# Designing a minibinder for a bacterial SH3 protein

The target was the ligand-binding protein SH3 from an Acidobacteriota bacterium.

Target sequence: MQTPHRKVRIKLEHRIEYPDPIRVEAGERVNVGREDADSPGWKWCKAADGREGWVPVELLSGEGAEATVLQDYSARELEVRPGEEVIVEEARHDWLLVRNGEGKRGWIPAWNTEPL

Starting minibinder: MIILEYEKDGLTAIAEKKGKNIIWKVKKNKANPTKHRAYKRVLKVMKKELGIPSEDLDIIGATEDENYFYFTFLPLKPFQ

This is the structural model for those sequences.
């Protein structure tokens, strides 16, 4: 049984902060780097293709300098402007994976949003 | 009126009270290269240095120019 996806309104603009971020498939090995004390729950990773980005820690298998990615994941962000309404598909560590009216999907910080 | 000048751990910022609002000006650098990272750090400093927890704040503006991030907060309760 699926929970209905909720909508939120964009309160504050988000511009893409990491324009060429990591994208990986389940089973891929990545190099695992630093955690960010100011954004807990994310680790900086590097994929075999050289792309880097923040990956939720719960998607990484094990501890150490290398890990296996547990599911398909893209760190792609979405540019949004105030007044837009978007559908929230996931929420992880103060970020929301959203889909806009054009069907485009990407991450935005939760603090840029407000309830309808 | 400037209520805090902060320079620690790579965060260089000024907090200013303007009417009801608290306005932060945060220097862009390698330690806070994105608006989101700067926002999270400002919240920590406000709690630690000013005694204002994030639940008592409404963020009503978040802009930037080439060198700075700017955040405008509206306190939801009078602060002491």
């Amino acid at each position: 049984m699926q929970t209905p996806h909720r909508k939120v309104r964009i309160k504050l603009e988000h511009r893409i902060e990491y324009p060429d971020p990591i994208r990986v498939e389940a089973g891929e090995r990545v190099n695992v780097g630093r955690e960010d004390a100011d954004s807990p729950g994310w680790k900086w990773c590097k994929a075999a293709d050289g792309r880097e980005g923040w990956v939720p820690v719960e998607l990484l298998s094990g501890e150490g300098a290398e890990a296996t990615v547990l599911q398909d994941y893209s760190a792609r962000e979405l540019e949004v402007r105030p007044g837009e309404e978007v559908i929230v598909e996931e929420a992880r560590h103060d970020w929301l994976l959203v889909r806009n009216g054009e069907g485009k999907r990407g991450w935005i910080p939760a603090w840029n949003t407000e309830p309808l | 009126m400037i209520i805090l000048e902060y320079e620690k751990d790579g965060l260089t910022a000024i907090a200013e009270k303007k009417g009801k609002n608290i306005i932060w000006k945060v220097k862009k650098n390698k330690a806070n290269p994105t608006k989101h990272r700067a926002y999270k750090r400002v919240l920590k400093v406000m709690k630690k240095e000013l005694g204002i927890p994030s639940e008592d704040l409404d963020i009503i503006g978040a802009t930037e120019d080439e060198n700075y991030f700017y955040f405008t907060f509206l306190p939801l309760k009078p602060f002491q």

All structures and binding effects here are model predictions, and experiments might show something different.

1. In the A31P+P33G+R37I+F69Y mutant, predicted recognition of the target improved over the starting design. The binder's Pro31 gained a backbone hydrogen bond to target Tyr18, which Gly33 also brushed, and Tyr69 used its new hydroxyl to reach target Glu17. On the first helix, Ile37 rested against target Asp36, while binder Arg41 took over the salt bridge that Arg37 had made there. No single substitution could be credited, and all four were carried forward as the current lead.

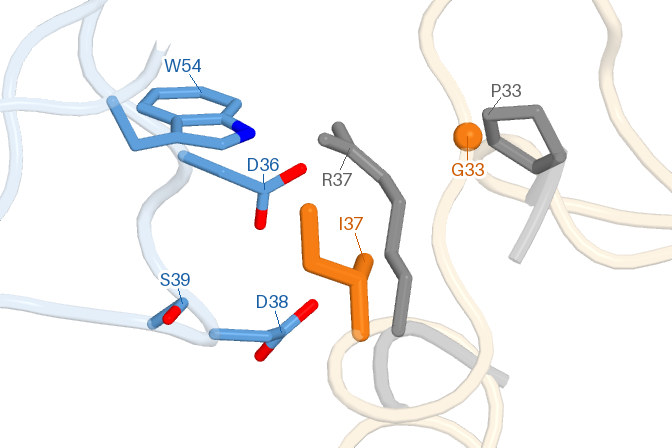
R37I and P33G near target Asp36, Asp38, Ser39 and Trp54, with old side chains gray, new ones orange and target residues blue. Dashes in these pictures mark polar contacts in a single prediction; the text goes by what most predictions agree on, which may be fewer bonds.

2. With I59V, the complex was predicted to be less stable than with the current lead. On the binder's fourth strand, valine kept the backbone hydrogen bond to target Lys11 and the contact with Leu12, but no longer reached Trp111. Isoleucine's extra carbon probably mattered for that nonpolar contact, and Ile59 stayed.

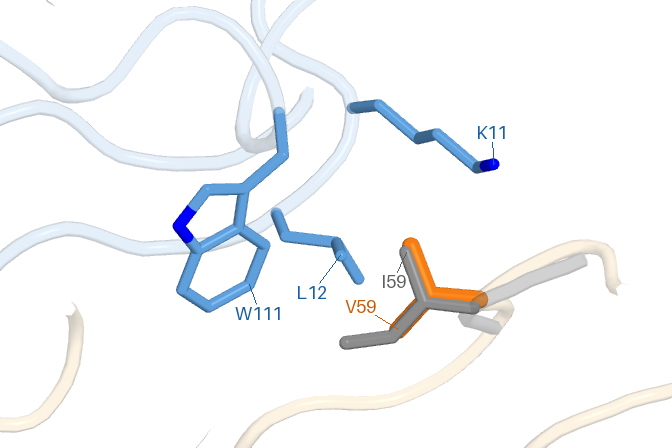
I59V beside target Lys11, Leu12 and Trp111.

3. The K28H mutant was predicted to bind about as well as the current lead. Neither residue at this loop position made lasting contact with the target. A hydrogen bond from binder Lys35 to target His14 disappeared at no evident cost, and the substitution was not kept.

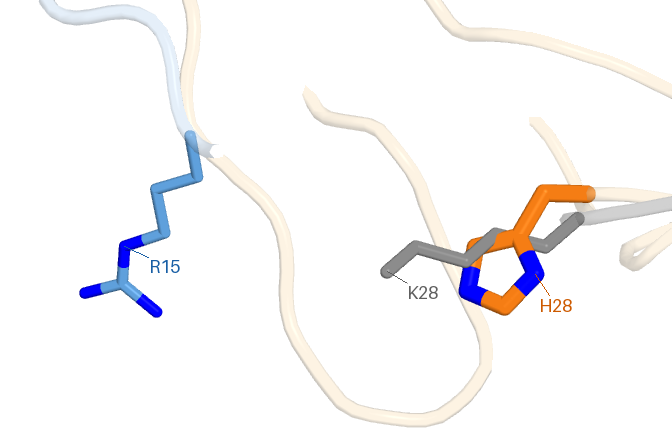
K28H with target Arg15.

4. After I37V, the binder was expected to bind more loosely. Where isoleucine had leaned on target Asp36, valine only grazed Asp38 and Ser39, and binder Arg41 lost its salt bridge to Asp36. The shorter side chain seemed to seat the helix less well along this acidic loop, so the lead kept Ile37.

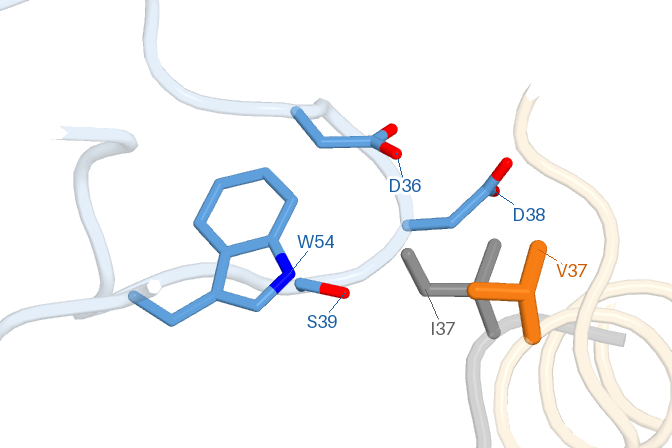
I37V among target Asp36, Asp38, Ser39 and Trp54.

5. With K40Y in place, the target was engaged less well in the model. The new ring on the binder's helix touched target Asp38, Asp94 and Trp111, but the salt bridge to Asp94 became a hydrogen bond. Between two aspartates, positive charge was apparently worth more than added surface, and Lys40 remained.

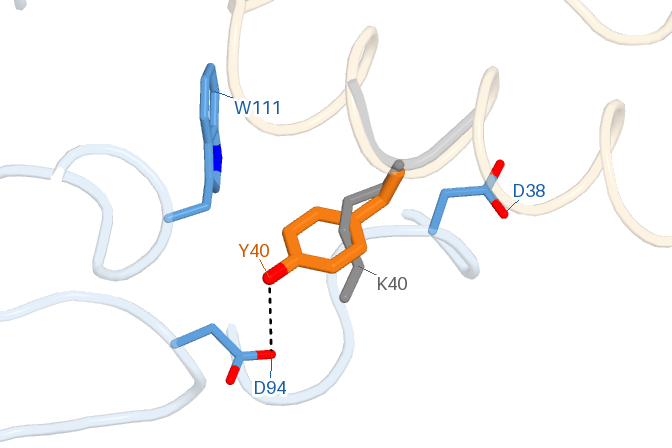
K40Y with target Asp38, Asp94 and Trp111.

6. In the K28R+P31E+I60T+Y69A mutant, predicted recognition was poorer than in the current lead. Binder Glu31 lost proline's backbone hydrogen bond to target Tyr18, and Ala69 could not reach Glu17. Arg28 merely skimmed target Glu17, and Thr60, like isoleucine before it, hardly met Leu12. The losses at 31 and 69 were plausible but unseparated causes, and the set was dropped.

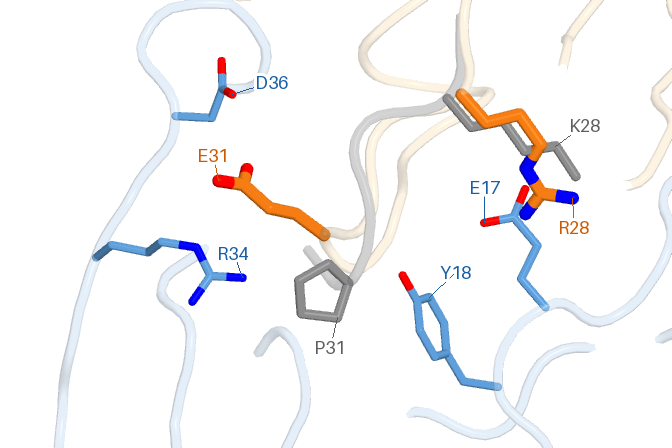
P31E and K28R near target Glu17, Tyr18, Arg34 and Asp36, with the old binder laid onto the new pose.

7. Given H36Q+I37L+K40Q+F71Y, the complex was predicted to be far less stable, and the binder could not be placed reliably. In the lead, His36 had lain against target Trp95 and hydrogen-bonded to Trp111, Ile37 had met Asp36, Lys40 had paired with Asp94, and Phe71 had touched Trp111. Disturbing these together may have been too much, and none of the substitutions was kept.

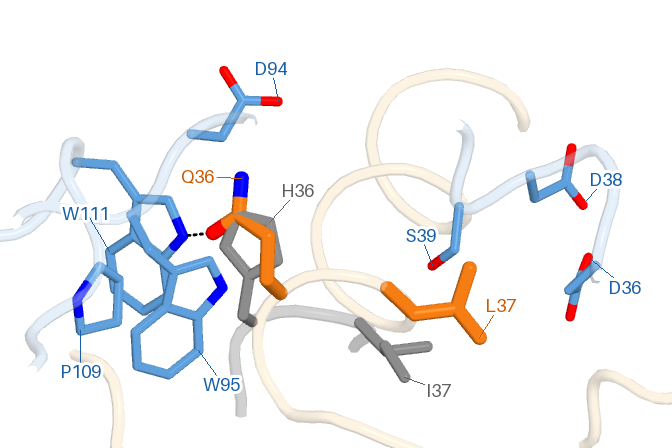
H36Q and I37L with target Asp36, Asp38, Ser39, Asp94, Trp95, Pro109 and Trp111.

8. The K44R+I60V+E64F+F71D mutant was predicted to bind far worse, again without a trustworthy binding geometry. Binder Lys44 had paired with target Asp38, Ile60 had skimmed Leu12, and Glu64 had sat near Glu17. Replacing Phe71, a nonpolar neighbor of target Trp111, with a charged aspartate looked the harshest change, though it was not isolated. The lead was unchanged.

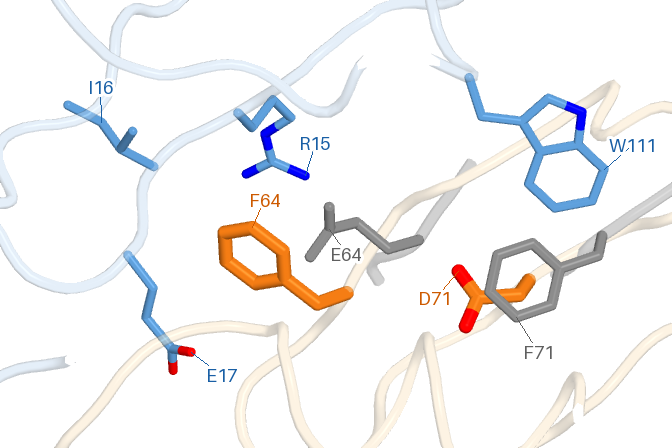
E64F and F71D near target Arg15, Ile16, Glu17 and Trp111.

9. After N32Y, the binder was expected to bind more tightly. The loop asparagine had hydrogen-bonded to target Tyr18 and Arg34. Tyrosine instead lay against Arg34 and Trp44 and made a backbone hydrogen bond to Trp54. A broad aromatic ring probably suited the flat faces of arginine and tryptophan, and this mutant became the current lead.

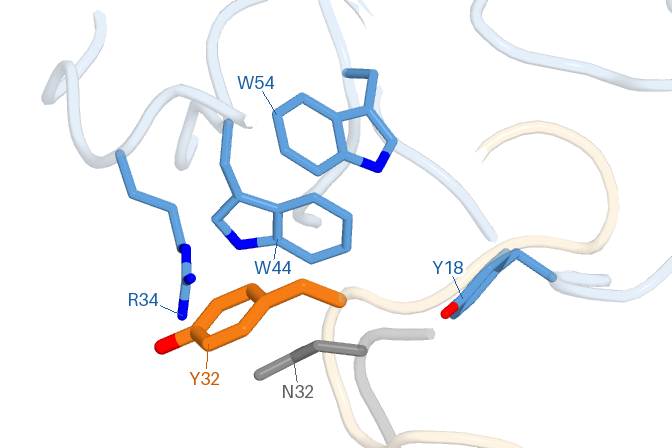
N32Y with target Tyr18, Arg34, Trp44 and Trp54.

10. With G33Y in place, modelled engagement was worse than for the current lead. The binder's Gly33 had by now formed a backbone hydrogen bond to target Tyr18. Tyrosine found no lasting partner, and neighboring Tyr32 lost its bond to target Trp54. Glycine may have allowed a loop shape that served both bonds, and it was retained.

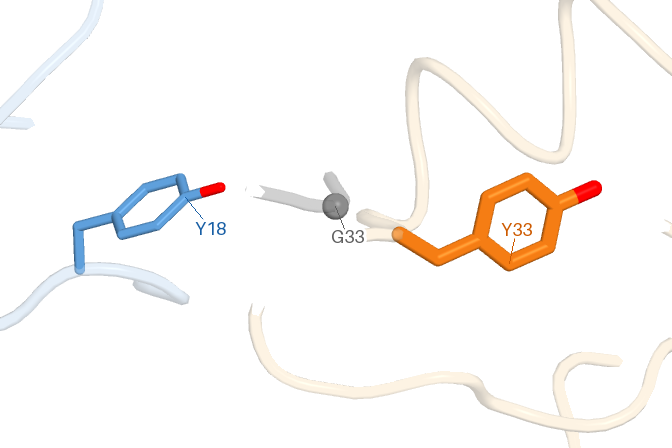
G33Y beside target Tyr18.

11. In the K35E mutant, predicted recognition fell. Glutamate on the binder's helix preserved the backbone bond to target Glu17 and the contact with Trp111, but lost lysine's hydrogen bonds to His14 and the Glu13 backbone. A carboxylate cannot replace lysine as a donor, and its charge probably suited this acidic stretch poorly. Lys35 stayed.

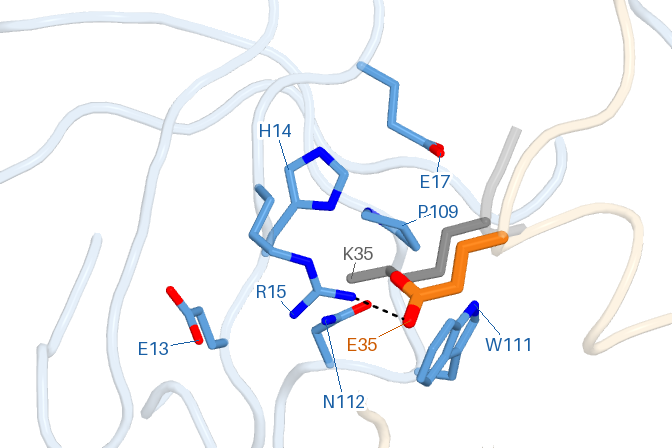
K35E with target Glu13, His14, Arg15, Glu17, Pro109, Trp111 and Asn112.

12. With Y32R, the complex was computed to be less stable. The binder's arginine still met target Trp44 and kept the backbone bond to Trp54, but lost contact with Arg34. Repulsion between the two arginines was a reasonable explanation, and the lead kept Tyr32.

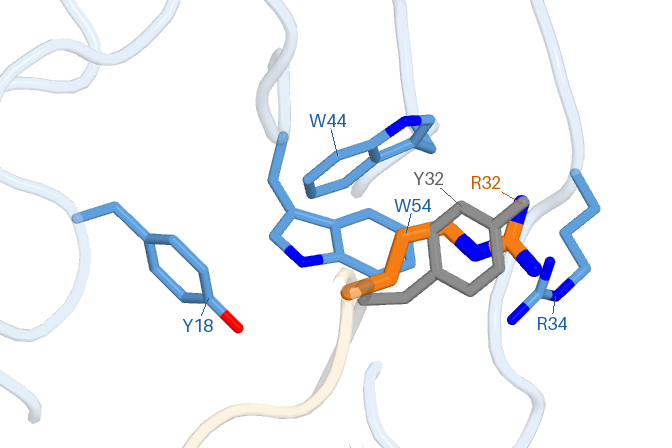
Y32R among target Tyr18, Arg34, Trp44 and Trp54.

13. The Y32E+K35H+H36L+I37L mutant was predicted to bind far worse, and its position on the target was uncertain. It removed the binder's ring beside target Trp44, the lysine reaching Glu13 and His14, and the histidine bonded to Trp111. It also reshaped Ile37, which now lay against target Asp36, Ser39 and Trp54 in the lead. The blame could not be divided, and all four substitutions were discarded.

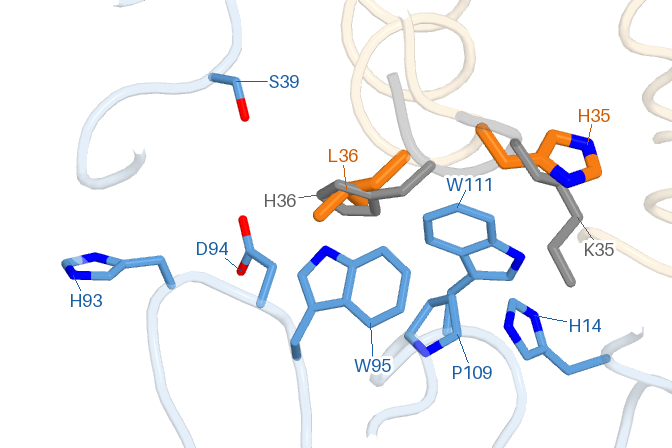
K35H and H36L near target His14, Ser39, His93, Asp94, Trp95, Pro109 and Trp111.

14. After Y69R, looser binding was predicted. On the binder's fifth strand, arginine formed a salt bridge to target Glu17 in place of tyrosine's hydrogen bond and close packing. Meanwhile, binder residues 31 to 33 lost their backbone bonds to target Tyr18 and Trp54. The ring may have helped position that loop, and Tyr69 was kept.

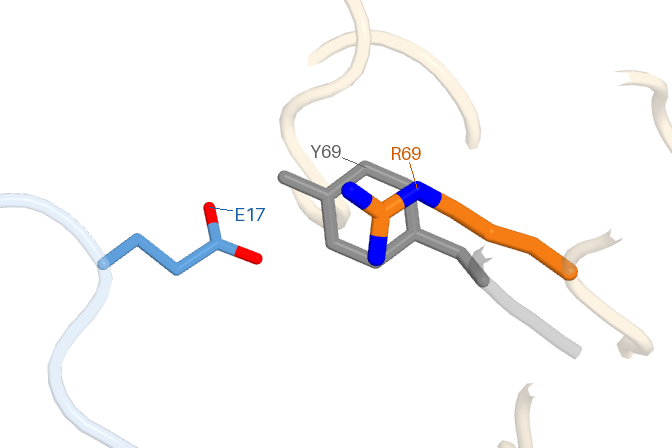
Y69R beside target Glu17.

15. With E64A in place, the target was engaged better in the model. Glu64, on the binder's fourth strand, had touched target Arg15 but also sat close to the like-charged Glu17. Alanine made no lasting contact, so the gain probably came from relieving repulsion. This mutant became the current lead.

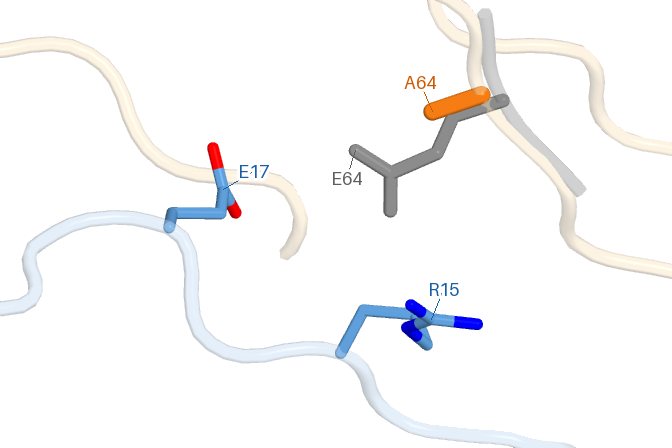
E64A near target Arg15 and Glu17.

16. In the K30R+Y32F+Y39F+K44Q mutant, predicted recognition was far poorer. Binder Arg30 lost lysine's faint contact with target Tyr18. Phe32 and Phe39 kept their ring contacts, but the backbone bond from position 32 to target Trp54 vanished. Gln44 reduced the salt bridge with target Asp38 to a hydrogen bond, and binder Ile37 slipped off Asp36 and Ser39. These modest changes did not clearly explain so large a drop, and none was kept.

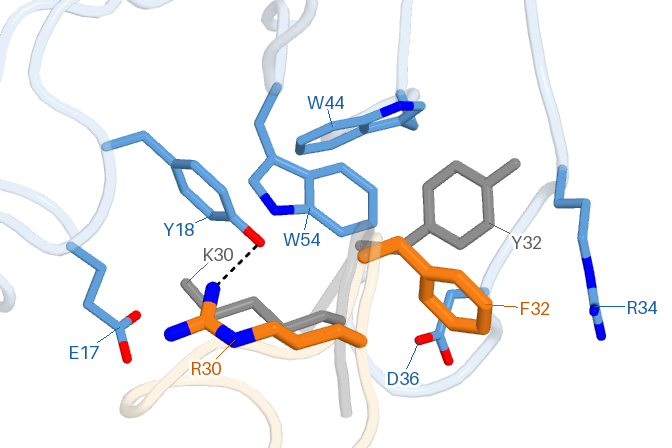
Y32F and K30R with target Glu17, Tyr18, Arg34, Asp36, Trp44 and Trp54.

17. Given N29I+Y39G+R41N+I59P, the complex was predicted to be far less stable, with no dependable placement of the binder. Its Asn29 had made no lasting contact, but Tyr39 and Ile59 had both met target Trp111, and Arg41 had paired with Asp36 and Asp38. Glycine in a helix and proline in a strand could also have unsettled the fold. The lead stood.

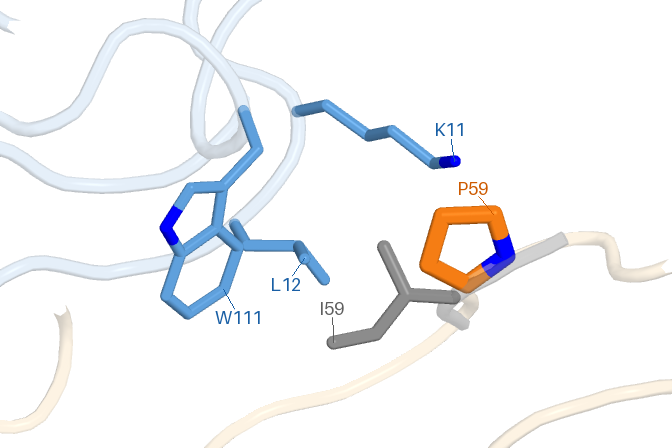
I59P near target Lys11, Leu12 and Trp111, with the mutant laid onto the earlier design's pose.

18. The Y32F+H36Q+Y39L+K40Q mutant was predicted to bind far worse, and the model could not settle on an arrangement. The binder gave up the Tyr32 hydroxyl, the His36 and Tyr39 rings beside target Trp111, and the Lys40 charge facing Asp94. H36Q and K40Q had also appeared in mutant 7, which cast suspicion on them without isolating either. The set was dropped.

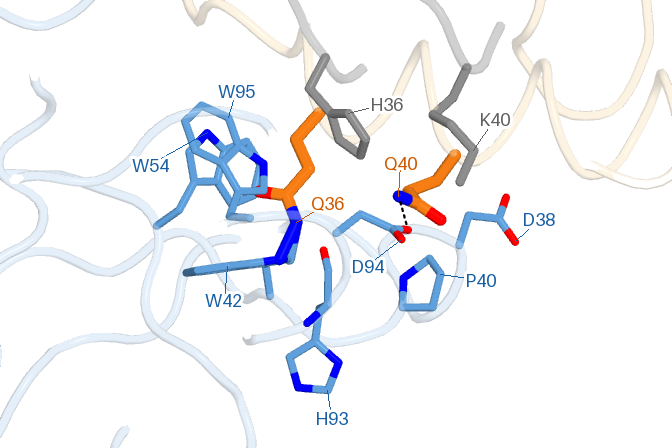
H36Q and K40Q with target Asp38, Pro40, Trp42, Trp54, His93, Asp94 and Trp95.

The best design overall was mutant 15, carrying A31P+N32Y+P33G+R37I+E64A+F69Y. It was predicted to bind far better than the starting design, through a confidently modelled interface.

Final minibinder: MIILEYEKDGLTAIAEKKGKNIIWKVKKNKPYGTKHIAYKRVLKVMKKELGIPSEDLDIIGATADENYYYFTFLPLKPFQ

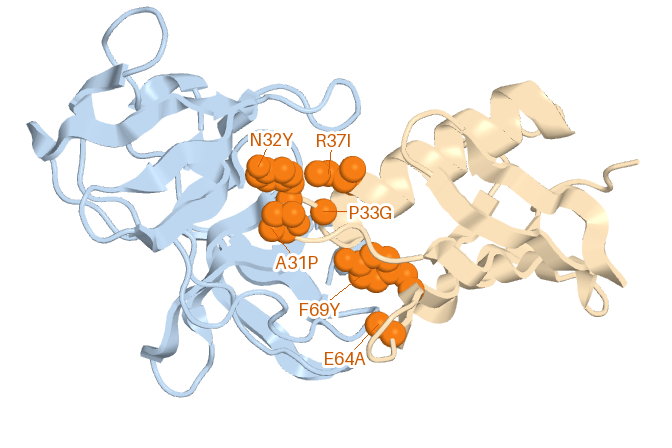
The whole final complex, with the target pale blue, the binder pale orange and side chains that differ from the start as orange spheres.

The predictions favored surrounding target Trp111 with aromatic and nonpolar surface, supplied by binder Tyr39, Ile59, Ala62 and Phe71. Binder His36 hydrogen-bonded to it while lying against target Trp95 and Pro109. Along the helix, they favored positive side chains: Lys35 toward target Glu13 and His14, Lys40 toward Asp94, and Arg41 and Lys44 toward the loop holding Asp36 and Asp38. Binder Asp58 added a salt bridge to target Lys11. Support for positions 36, 39, 41, 44, 58, 62 and 71 came only from contacts or combined substitutions.

In the binder's loop, the predictions favored tyrosine at 32 against target Arg34 and Trp44, flanked by Pro31 and Gly33 with their backbones bonded to Tyr18. Near target Glu17, they preferred tyrosine at 69 and a small neutral residue at 64. They argued against shortening Ile37 or Ile59, adding bulk at 33, placing arginine at 32 or 69, putting acids at 35 or 64, and trading the charge at 40 for a ring.